The target was a stress-response A/B barrel domain-containing protein from Imperialibacter, and the sequence used may represent one domain of it. The binder was an antibody Fv, comprising the variable domains of a heavy chain (HC) and a light chain (LC), each numbered sequentially. All structures and outcomes described here were computed predictions, untested by experiment.

Target sequence: MDSQRRSFLKKGTGLLGLLGLGTYSFAKTKTMKDSSVNFYHVVYFWLKDPSEANKKTFLSHVKEYTGSIDVIKERFIGTPADTNRPVIDNTYTFSIVLAFDSKKDQDAYQEHPVHLAFVEKAQHMWSKVQVYDSVKV

Starting design: VH: EVQLLESGGGLVQPGGSLRLSCAASGFPFKYYTMNWVRQAPGKGLEWVSSILGLDGDTYYADSLKGRFTISRDNSKNTLYLQMNSLRAEDTAVYYCARFYQNALDIWGQGTLVTVSS VL: QSVLTQPPSASGTPGQRVTISCTGTSSNIGGGNAVSWYQQLPGTAPKLLIYGDDQRPSGVPNRFSGSKSGTSASLAISGLRSEDFADYYCGTWDNSGNRAVFGGGTRLEIK

Computed backbone of the complex, before any changes:
């Protein structure tokens, strides 16, 4: 039963990076292959009280807002991996990677009503945010 | 250009009332928490009140609750502070400030309120 | 009295580095709340210098820097200039009072 479903559509192997591991719908990301992602907006959040309840609430806010902004071509939402080399900072609570076609689309994201509403609702929950914006070489 | 412009300050007797306004421009006002902060002559900054943009929830400094009322009109991009039962210690410059990413990132120039006989 | 404690004054000469401390409690700085810093030039409104403990807004020179450790925060100003003569305030949220709080301010003199 399960074996026949996993066969040929595993062609979406490259789609696992931003959406985590497992089976993906690649309708959204496959239309992306005709648009060159040129801008990554990488964000790390430190919650001021990272209880399980607060983590659940914050994660639901992040999933809601990032799922509602169509200039975001790809998203990854994560927690610190179980790695501990000296160069690793694993003290953050959540990581978010958002892919855009350009800086222009990232600027539109920053002013997007859904993003602004998220910031107002959730900013009391974090103590620190670290952002790395990068462009494709 | 993002701007905040306070008005409505002036001289008022103890026990009197005054309504301050803050006109906002250059940003989508209704998505931002807004604040009043005051500064007595020669003294430091004191937070007065906040009001959320979307939910409209309000918060007040403990010592001022019940005498002051913060409000907003999102259709006019305007923040208000109704001050009642004024006392000499309420004499201060009152600033309007925008709250974004856990800080007051934009400030108005302030309006002076003087409470004196 | 102010919940956050700052020295009332600090001084330095042009080109030097100065630090301004902000000491809080476990209910504010020590409770994981972000610290912000404000500059108030004589006769003007406050201006945001530092947010999120150590982040600079656009247009703030990199000679201004912030840090936080335990229940305390610090503003450092390097390469002092005569235009840095101002009052400096730290600010954060206080969990126990459920309110915003500021330090008492530090008057920085440039000699």
């Amino acid at each position: 039963m399960d074996s026949q479903r996993r066969s040929f559509l595993k062609k979406g192997t490259g789609l696992l990076g931003l959406l985590g591991l497992g089976t993906y719908s690649f309708a959204k990301t496959k239309t992306m292959k005709d648009s060159s992602v040129n801008f990554y907006h990488v964000v790390y959040f430190w919650l001021k009280d990272p209880s399980e309840a607060n983590k659940k609430t914050f994660l639901s806010h992040v999933k809601e807002y990032t799922g509602s902004i169509d200039v975001i071509k790809e998203r990854f939402i994560g927690t610190p991996a179980d790695t501990n080399r000296p160069v690793i900072d694993n003290t953050y609570t959540f990581s978010i990677v958002l892919a855009f076609d350009s800086k222009k689309d990232q600027d539109a994201y920053q002013e997007h009503p859904v993003h602004l509403a998220f910031v107002e609702k959730a900013q009391h929950m974090w103590s620190k945010v670290q952002v790395y914006d990068s462009v494709k070489v | 250009e993002v701007q905040l412009l306070e008005s409505g300050g002036g001289l008022v007797q103890p026990g009197g009332s005054l309504r301050l306004s803050c006109a906002a421009s250059g940003f989508p006002f209704k998505y931002y928490t807004m604040n009043w902060v005051r500064q007595a002559p020669g003294k430091g900054l004191e937070w007065v009140s906040s009001i959320l943009g979307l939910d409209g929830d309000t918060y007040y400094a403990d010592s001022l609750k019940g005498r002051f009322t913060i409000s907003r009109d999102n259709s006019k991009n305007t923040l208000y502070l109704q001050m009642n039962s004024l006392r000499a210690e309420d004499t201060a410059v009152y600033y309007c400030a925008r709250f974004y990413q856990n800080a007051l990132d934009i400030w108005g120039q302030g309006t002076l309120v003087t409470v004196s006989s | 009295q102010s919940v956050l404690t700052q020295p009332p004054s600090a001084s330095g000469t042009p080109g030097q580095r100065v630090t301004i401390s902000c000491t809080g409690t476990s209910s504010n700085i020590g409770g994981g709340n972000a610290v912000s810093w404000y500059q108030q030039l004589p006769g003007t409104a406050p201006k945001l210098l530092i947010y999120g403990d150590d982040q600079r807004p656009s247009g703030v020179p990199n000679r201004f820097s912030g840090s936080k450790s335990g229940t305390s925060a610090s503003l450092a100003i390097s390469g002092l200039r005569s235009e840095d003569f101002a009052d400096y305030y730290c600010g954060t949220w206080d969990n126990s009072g459920n309110r915003a709080v500021f330090g008492g301010g530090t008057r920085l003199e440039i000699k």

The site consisted of a helical stretch of the target from Pro113 to His124, the following loop and strand bearing Trp126 and Ser127, and Lys48 on another loop. In the starting design, HC Tyr31 and Tyr32 lay against target Leu116, with Tyr31 also reaching Pro113. HC Thr33, Gly53 and Leu54 hydrogen-bonded to target Glu120, CDR-H3 covered target Val119 and Gln123, and LC Asn33 hydrogen-bonded to target Lys48.

## Mutant 1: HC position 101

The HC p.Gln101Lys mutant was set against the starting design, and its predicted binding was far inferior. Gln101, in CDR-H3, had hydrogen-bonded through its backbone to target Gln123. With lysine, the Fv could not be reliably placed on the target. Lysine offers the same backbone groups, so the difficulty probably lay in its side chain, perhaps in bringing a charge near the nonpolar target Val119. The change was discarded.

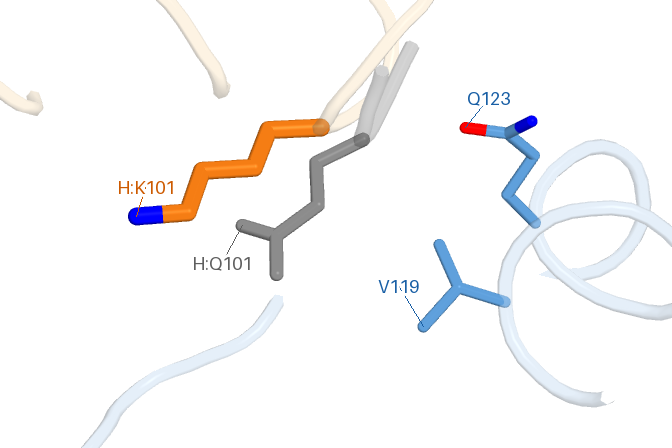
HC p.Gln101Lys overlaid on the earlier pose near target Val119 and Gln123, with the old side chain in gray, the new one in orange and target residues in blue. Only one of the repeated predictions is pictured each time, with dashes for its possible hydrogen bonds; a bond that most other predictions lack is treated as absent in the text.

## Mutant 2: HC position 33

For HC p.Thr33His, binding was expected to fall sharply. Thr33, in CDR-H1, had hydrogen-bonded to target Glu120 through both its backbone and its side chain, whereas the mutant yielded no dependable complex. A small hydroxyl-bearing residue suits a close approach to a carboxylate, and the larger imidazole presumably could not reproduce that geometry. Threonine was retained.

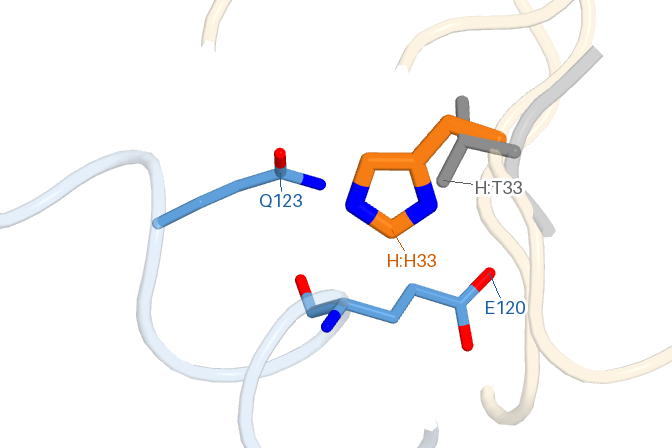
HC p.Thr33His superimposed on the earlier pose, with target Glu120 and Gln123.

## Mutant 3: HC position 100 and LC position 53

Together, HC p.Tyr100Phe and LC p.Asp53Gly were predicted to leave the Fv much less able to bind. HC Tyr100, in CDR-H3, had rested against target Val119, while LC Asp53, in CDR-L2, had only grazed target Ser127. The mutant's binding mode was uncertain. Loss of the tyrosine hydroxyl or added flexibility from glycine might have been responsible, but the effects could not be separated. Neither change was kept.

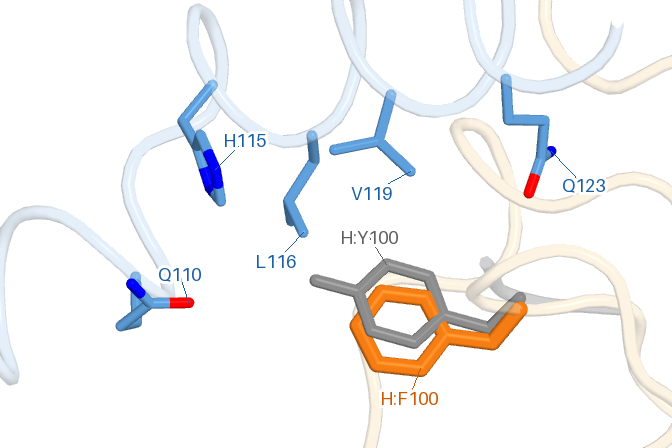
HC p.Tyr100Phe overlaid on the earlier pose, with target His115, Leu116, Val119 and Gln123.

## Mutant 4: HC position 100

HC p.Tyr100Val gave a far looser predicted binder than the starting design. The tyrosine had been in contact with target Val119, but with valine no credible arrangement of the complex emerged. Although hydrophobic, valine is short and branched, and it probably could not cover the target helix as a flat ring did. The starting design remained the best design so far.

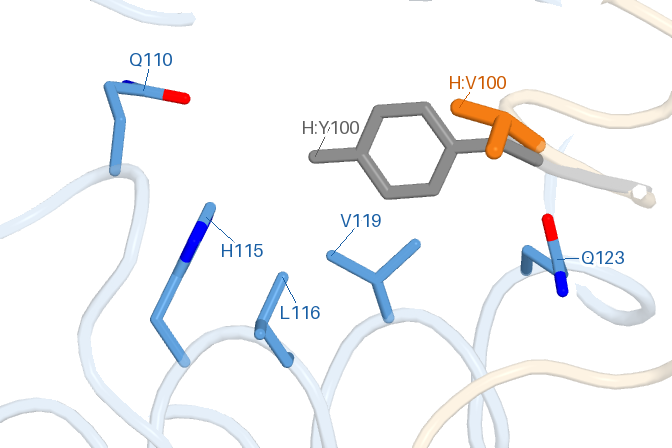
HC p.Tyr100Val placed on the earlier pose, near target His115, Leu116, Val119 and Gln123.

## Mutant 5: HC positions 100 and 101

The Fv was altered by HC p.Tyr100His and HC p.Gln101Trp, and its modelled grip on the target tightened. His100 preserved the contact that tyrosine had made with target Val119. Trp101 kept the backbone hydrogen bond to target Gln123 and additionally lay against target Val119, Trp126 and Val129.

These residues offered a nonpolar surface well suited to a broad indole ring, and its burial was a plausible source of the gain. Neither change was examined alone, however, so the improvement belonged to the pair. Both were carried forward in what became the best design so far.

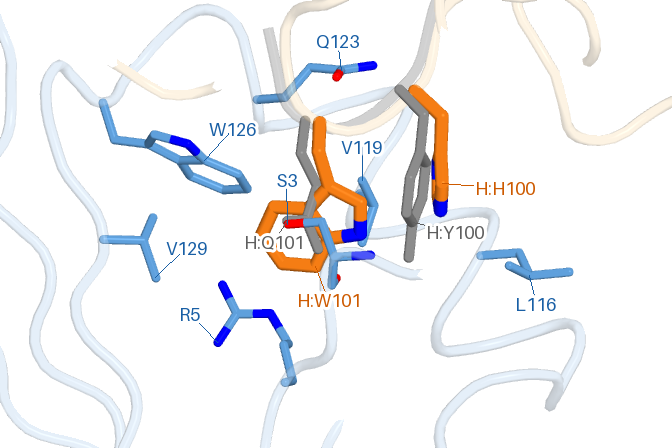
HC p.Tyr100His and p.Gln101Trp, with target Leu116, Val119, Gln123, Trp126 and Val129.

## Mutant 6: LC position 34

Compared with the best design so far, the LC p.Ala34Pro mutant showed markedly inferior predicted binding. Ala34, in CDR-L1, had been in marginal contact with target Ser127, and the proline mutant could not be positioned with confidence. Proline restricts the backbone, which may have been unfavorable in this sequence background, but so slight a contact did not explain the size of the loss. The change was set aside.

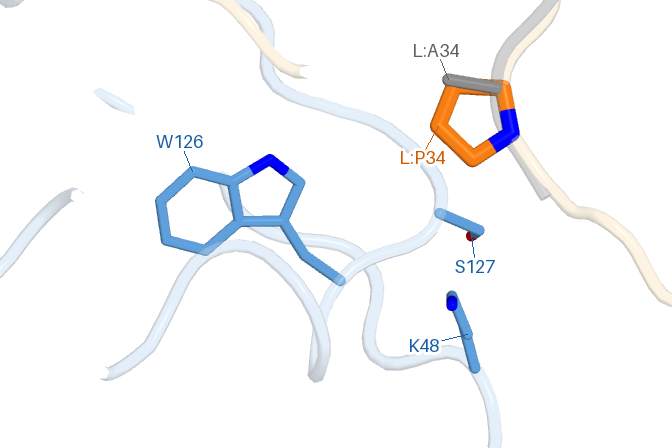
LC p.Ala34Pro overlaid on the earlier pose, with target Lys48, Trp126 and Ser127.

## Mutant 7: LC position 93

With LC p.Trp93Arg, binding was expected to rise. Neither tryptophan nor arginine at this CDR-L3 position made a persistent contact with the target, so the contacts did not account for the gain. Exchanging a bulky aromatic group for a flexible, charged one may have affected how the neighboring loops settled. The change was added to the best design so far.

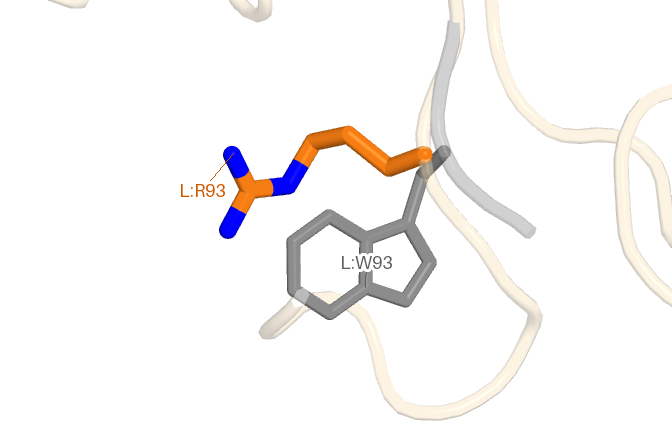
LC p.Trp93Arg, with no target residue near enough to be drawn.

## Mutant 8: LC position 34

Introduced into the design carrying LC Arg93, LC p.Ala34Pro was predicted to leave the Fv better able to bind. Where alanine had only brushed target Ser127, the proline ring sat against it, and it may also have steadied CDR-L1.

The same change had been strongly unfavorable in mutant 6, which differed only in having tryptophan at LC position 93. The predicted value of proline therefore appeared to depend on that residue, although the target contacts did not show why. This mutant became the best design so far.

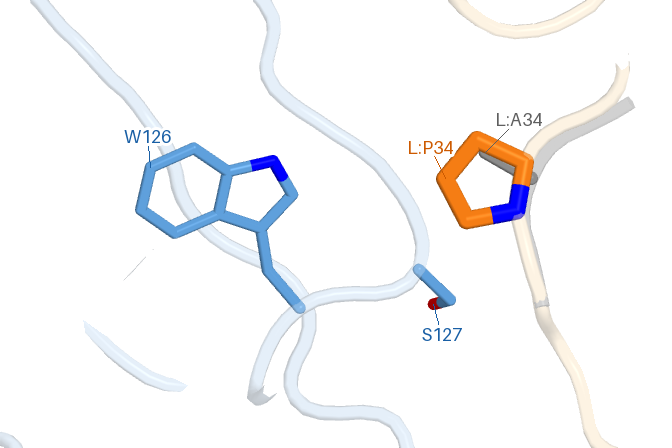
LC p.Ala34Pro beside target Trp126 and Ser127.

## Mutant 9: LC position 32

LC p.Gly32Arg produced a much looser modelled binder than the best design so far. Gly32, in CDR-L1, had lightly touched target Lys48, Trp126 and Ser127, whereas the arginine mutant had no well-defined placement. A long side chain may have crowded this close approach, or the loop may have needed a backbone conformation favored by glycine. The change was not adopted.

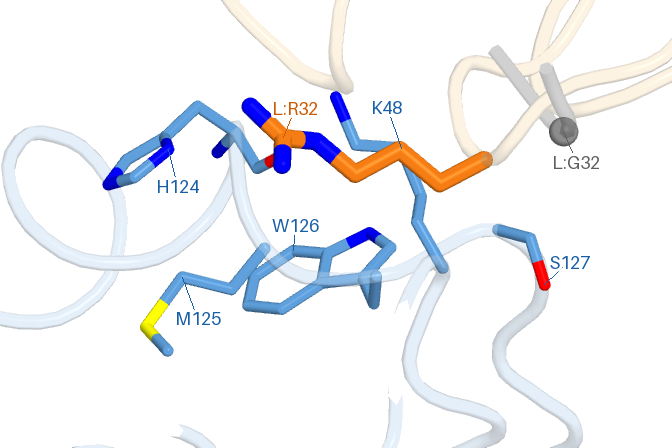
LC p.Gly32Arg superimposed on the earlier pose, near target Lys48, Trp126 and Ser127.

## Mutant 10: LC position 99

After LC p.Arg99Lys, the predicted grip on the target stayed about as it was. Neither residue at this CDR-L3 position engaged the target consistently. An exchange between long, positively charged side chains away from the contact surface presumably disturbed little. Arginine was retained.

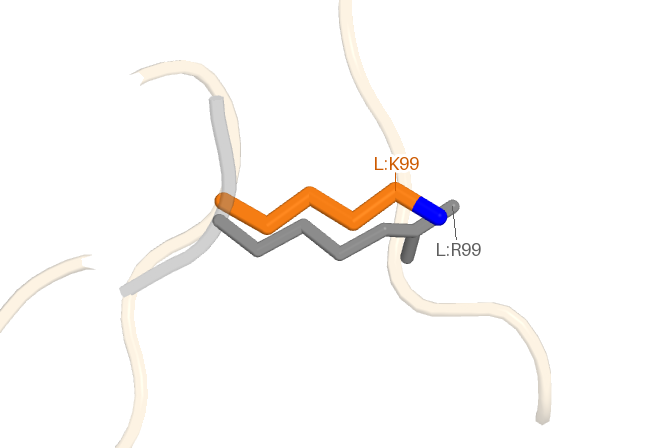
LC p.Arg99Lys, with no target residue within drawing range.

## Mutant 11: LC position 32

The LC p.Gly32Gln mutant was set against the best design so far, and its computed binding was far inferior. Glycine had skimmed target Lys48, Trp126 and Ser127, but with glutamine the complex was again poorly defined. Because a neutral side chain fared as badly as arginine, limited space or backbone geometry was a likelier explanation than charge. Glycine was kept.

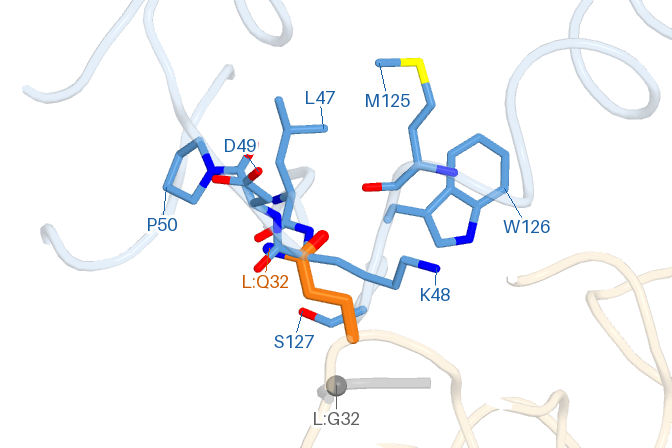
LC p.Gly32Gln overlaid on the earlier pose, with target Lys48, Asp49, Trp126 and Ser127.

## Mutant 12: HC position 28

For HC p.Pro28Arg, binding was expected to hold roughly steady. Pro28, in CDR-H1, had made only glancing contact with target Leu116. Arginine lay against target Pro113 and Leu116 and hydrogen-bonded to the backbone of target Glu111. The added contacts brought no clear benefit, possibly because they were offset by the cost of ordering a flexible side chain and losing proline's rigidity. The change was not carried forward.

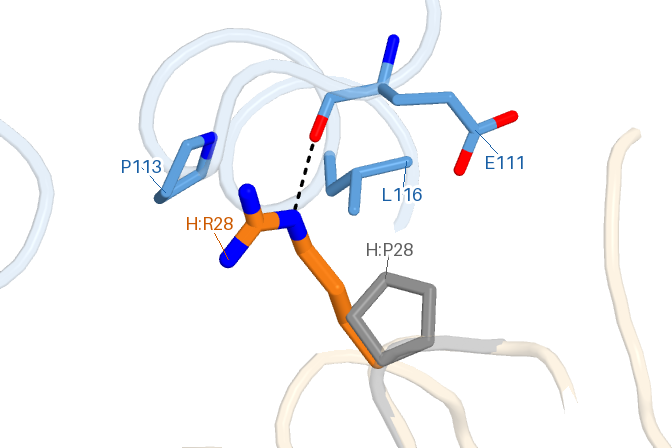
HC p.Pro28Arg with target Glu111, Pro113 and Leu116, the previous binder being overlaid on the new pose.

## Mutant 13: HC position 32

HC p.Tyr32Ser was predicted to leave the Fv less able to bind. The CDR-H1 tyrosine had rested on target Leu116, whereas serine lost that contact and only just reached target Glu120. HC Pro28 came to lie against Leu116, apparently without making up the loss. This suggested that the leucine was better covered by an aromatic ring than by a small polar group. Tyrosine was retained.

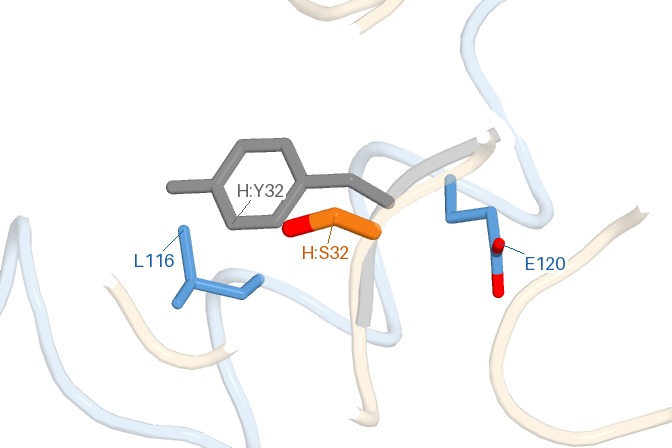
HC p.Tyr32Ser, with target Leu116 and Glu120.

## Mutant 14: HC position 53

HC p.Gly53Gln gave a far looser predicted binder than the best design so far. Gly53, in CDR-H2, had hydrogen-bonded through its backbone to target Glu120, and the mutant could not be reliably placed. Having no side chain probably allowed the loop to approach the carboxylate closely, an arrangement that glutamine could obstruct. The change was discarded.

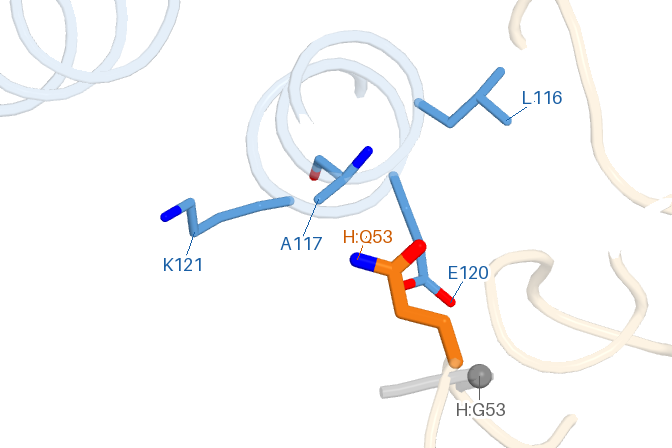
HC p.Gly53Gln placed on the earlier pose, near target Leu116, Ala117, Glu120 and Lys121.

## Mutant 15: HC positions 53 and 99

The Fv was altered by HC p.Gly53Lys and HC p.Phe99Thr, and its modelled grip loosened greatly. Gly53 had supplied a backbone hydrogen bond to target Glu120, and Phe99, in CDR-H3, had lain against target Gln123. No trustworthy complex was obtained, even though lysine was opposite in charge to Glu120. Crowding at position 53 would agree with mutant 14, but loss of the phenyl ring could also have contributed. Neither change was kept.

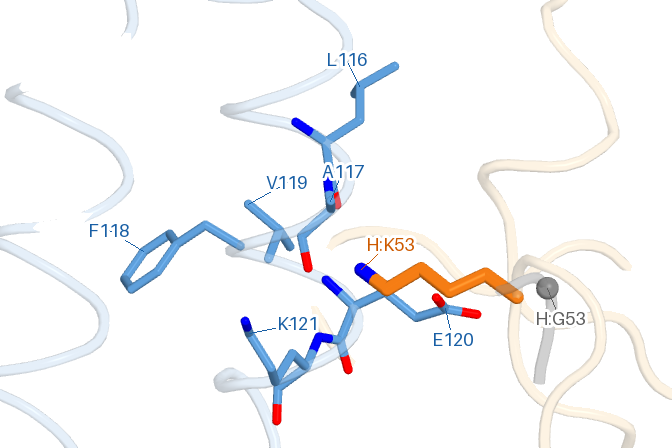
HC p.Gly53Lys overlaid on the earlier pose, with target Leu116, Ala117, Glu120 and Lys121.

## Final design and preferences of the site

The best design overall was mutant 8, which carried HC p.Tyr100His, HC p.Gln101Trp, LC p.Ala34Pro and LC p.Trp93Arg. Its interface was modelled with confidence, and its predicted binding was far better than that of the starting design.

Final design: VH: EVQLLESGGGLVQPGGSLRLSCAASGFPFKYYTMNWVRQAPGKGLEWVSSILGLDGDTYYADSLKGRFTISRDNSKNTLYLQMNSLRAEDTAVYYCARFHWNALDIWGQGTLVTVSS VL: QSVLTQPPSASGTPGQRVTISCTGTSSNIGGGNPVSWYQQLPGTAPKLLIYGDDQRPSGVPNRFSGSKSGTSASLAISGLRSEDFADYYCGTRDNSGNRAVFGGGTRLEIK

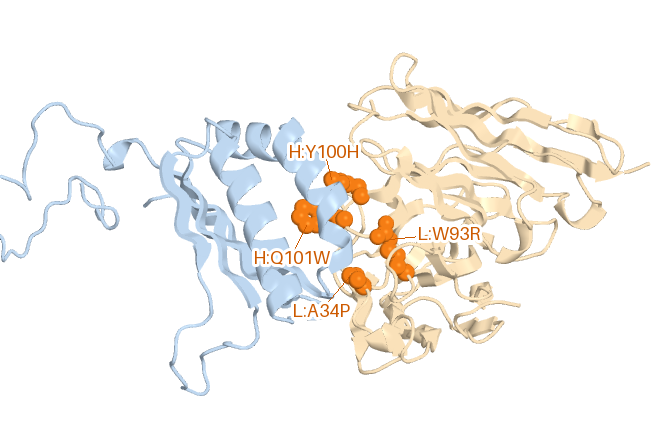
The whole final complex, with the target in pale blue, the binder in pale orange and the side chains that differed from the starting design as orange spheres.

The predictions favored a binder that fitted closely around target Glu120, with the small hydroxyl-bearing Thr33 and the backbones of Gly53 and Leu54 on the HC supplying hydrogen bonds. Nearby nonpolar surface was best covered by rings: HC Tyr31 and Tyr32 over target Leu116, and HC His100 and Trp101, favored as a pair, over target Val119, with the indole extending to Trp126 and Val129. Target Gln123 was held by the ring of HC Phe99 and by hydrogen bonds from the HC Trp101 backbone and HC Asn102.

On the LC, the predictions favored glycine at position 32 and, only once Arg93 was present, proline at position 34 against target Ser127. LC Asn33 kept its hydrogen bond to target Lys48, although it was never varied. Extra contacts from HC position 28 offered no clear advantage. The changes to avoid, according to the predictions, were larger side chains at HC positions 33 and 53 or LC position 32, small residues in place of the rings at HC positions 32 and 100, and lysine at HC position 101.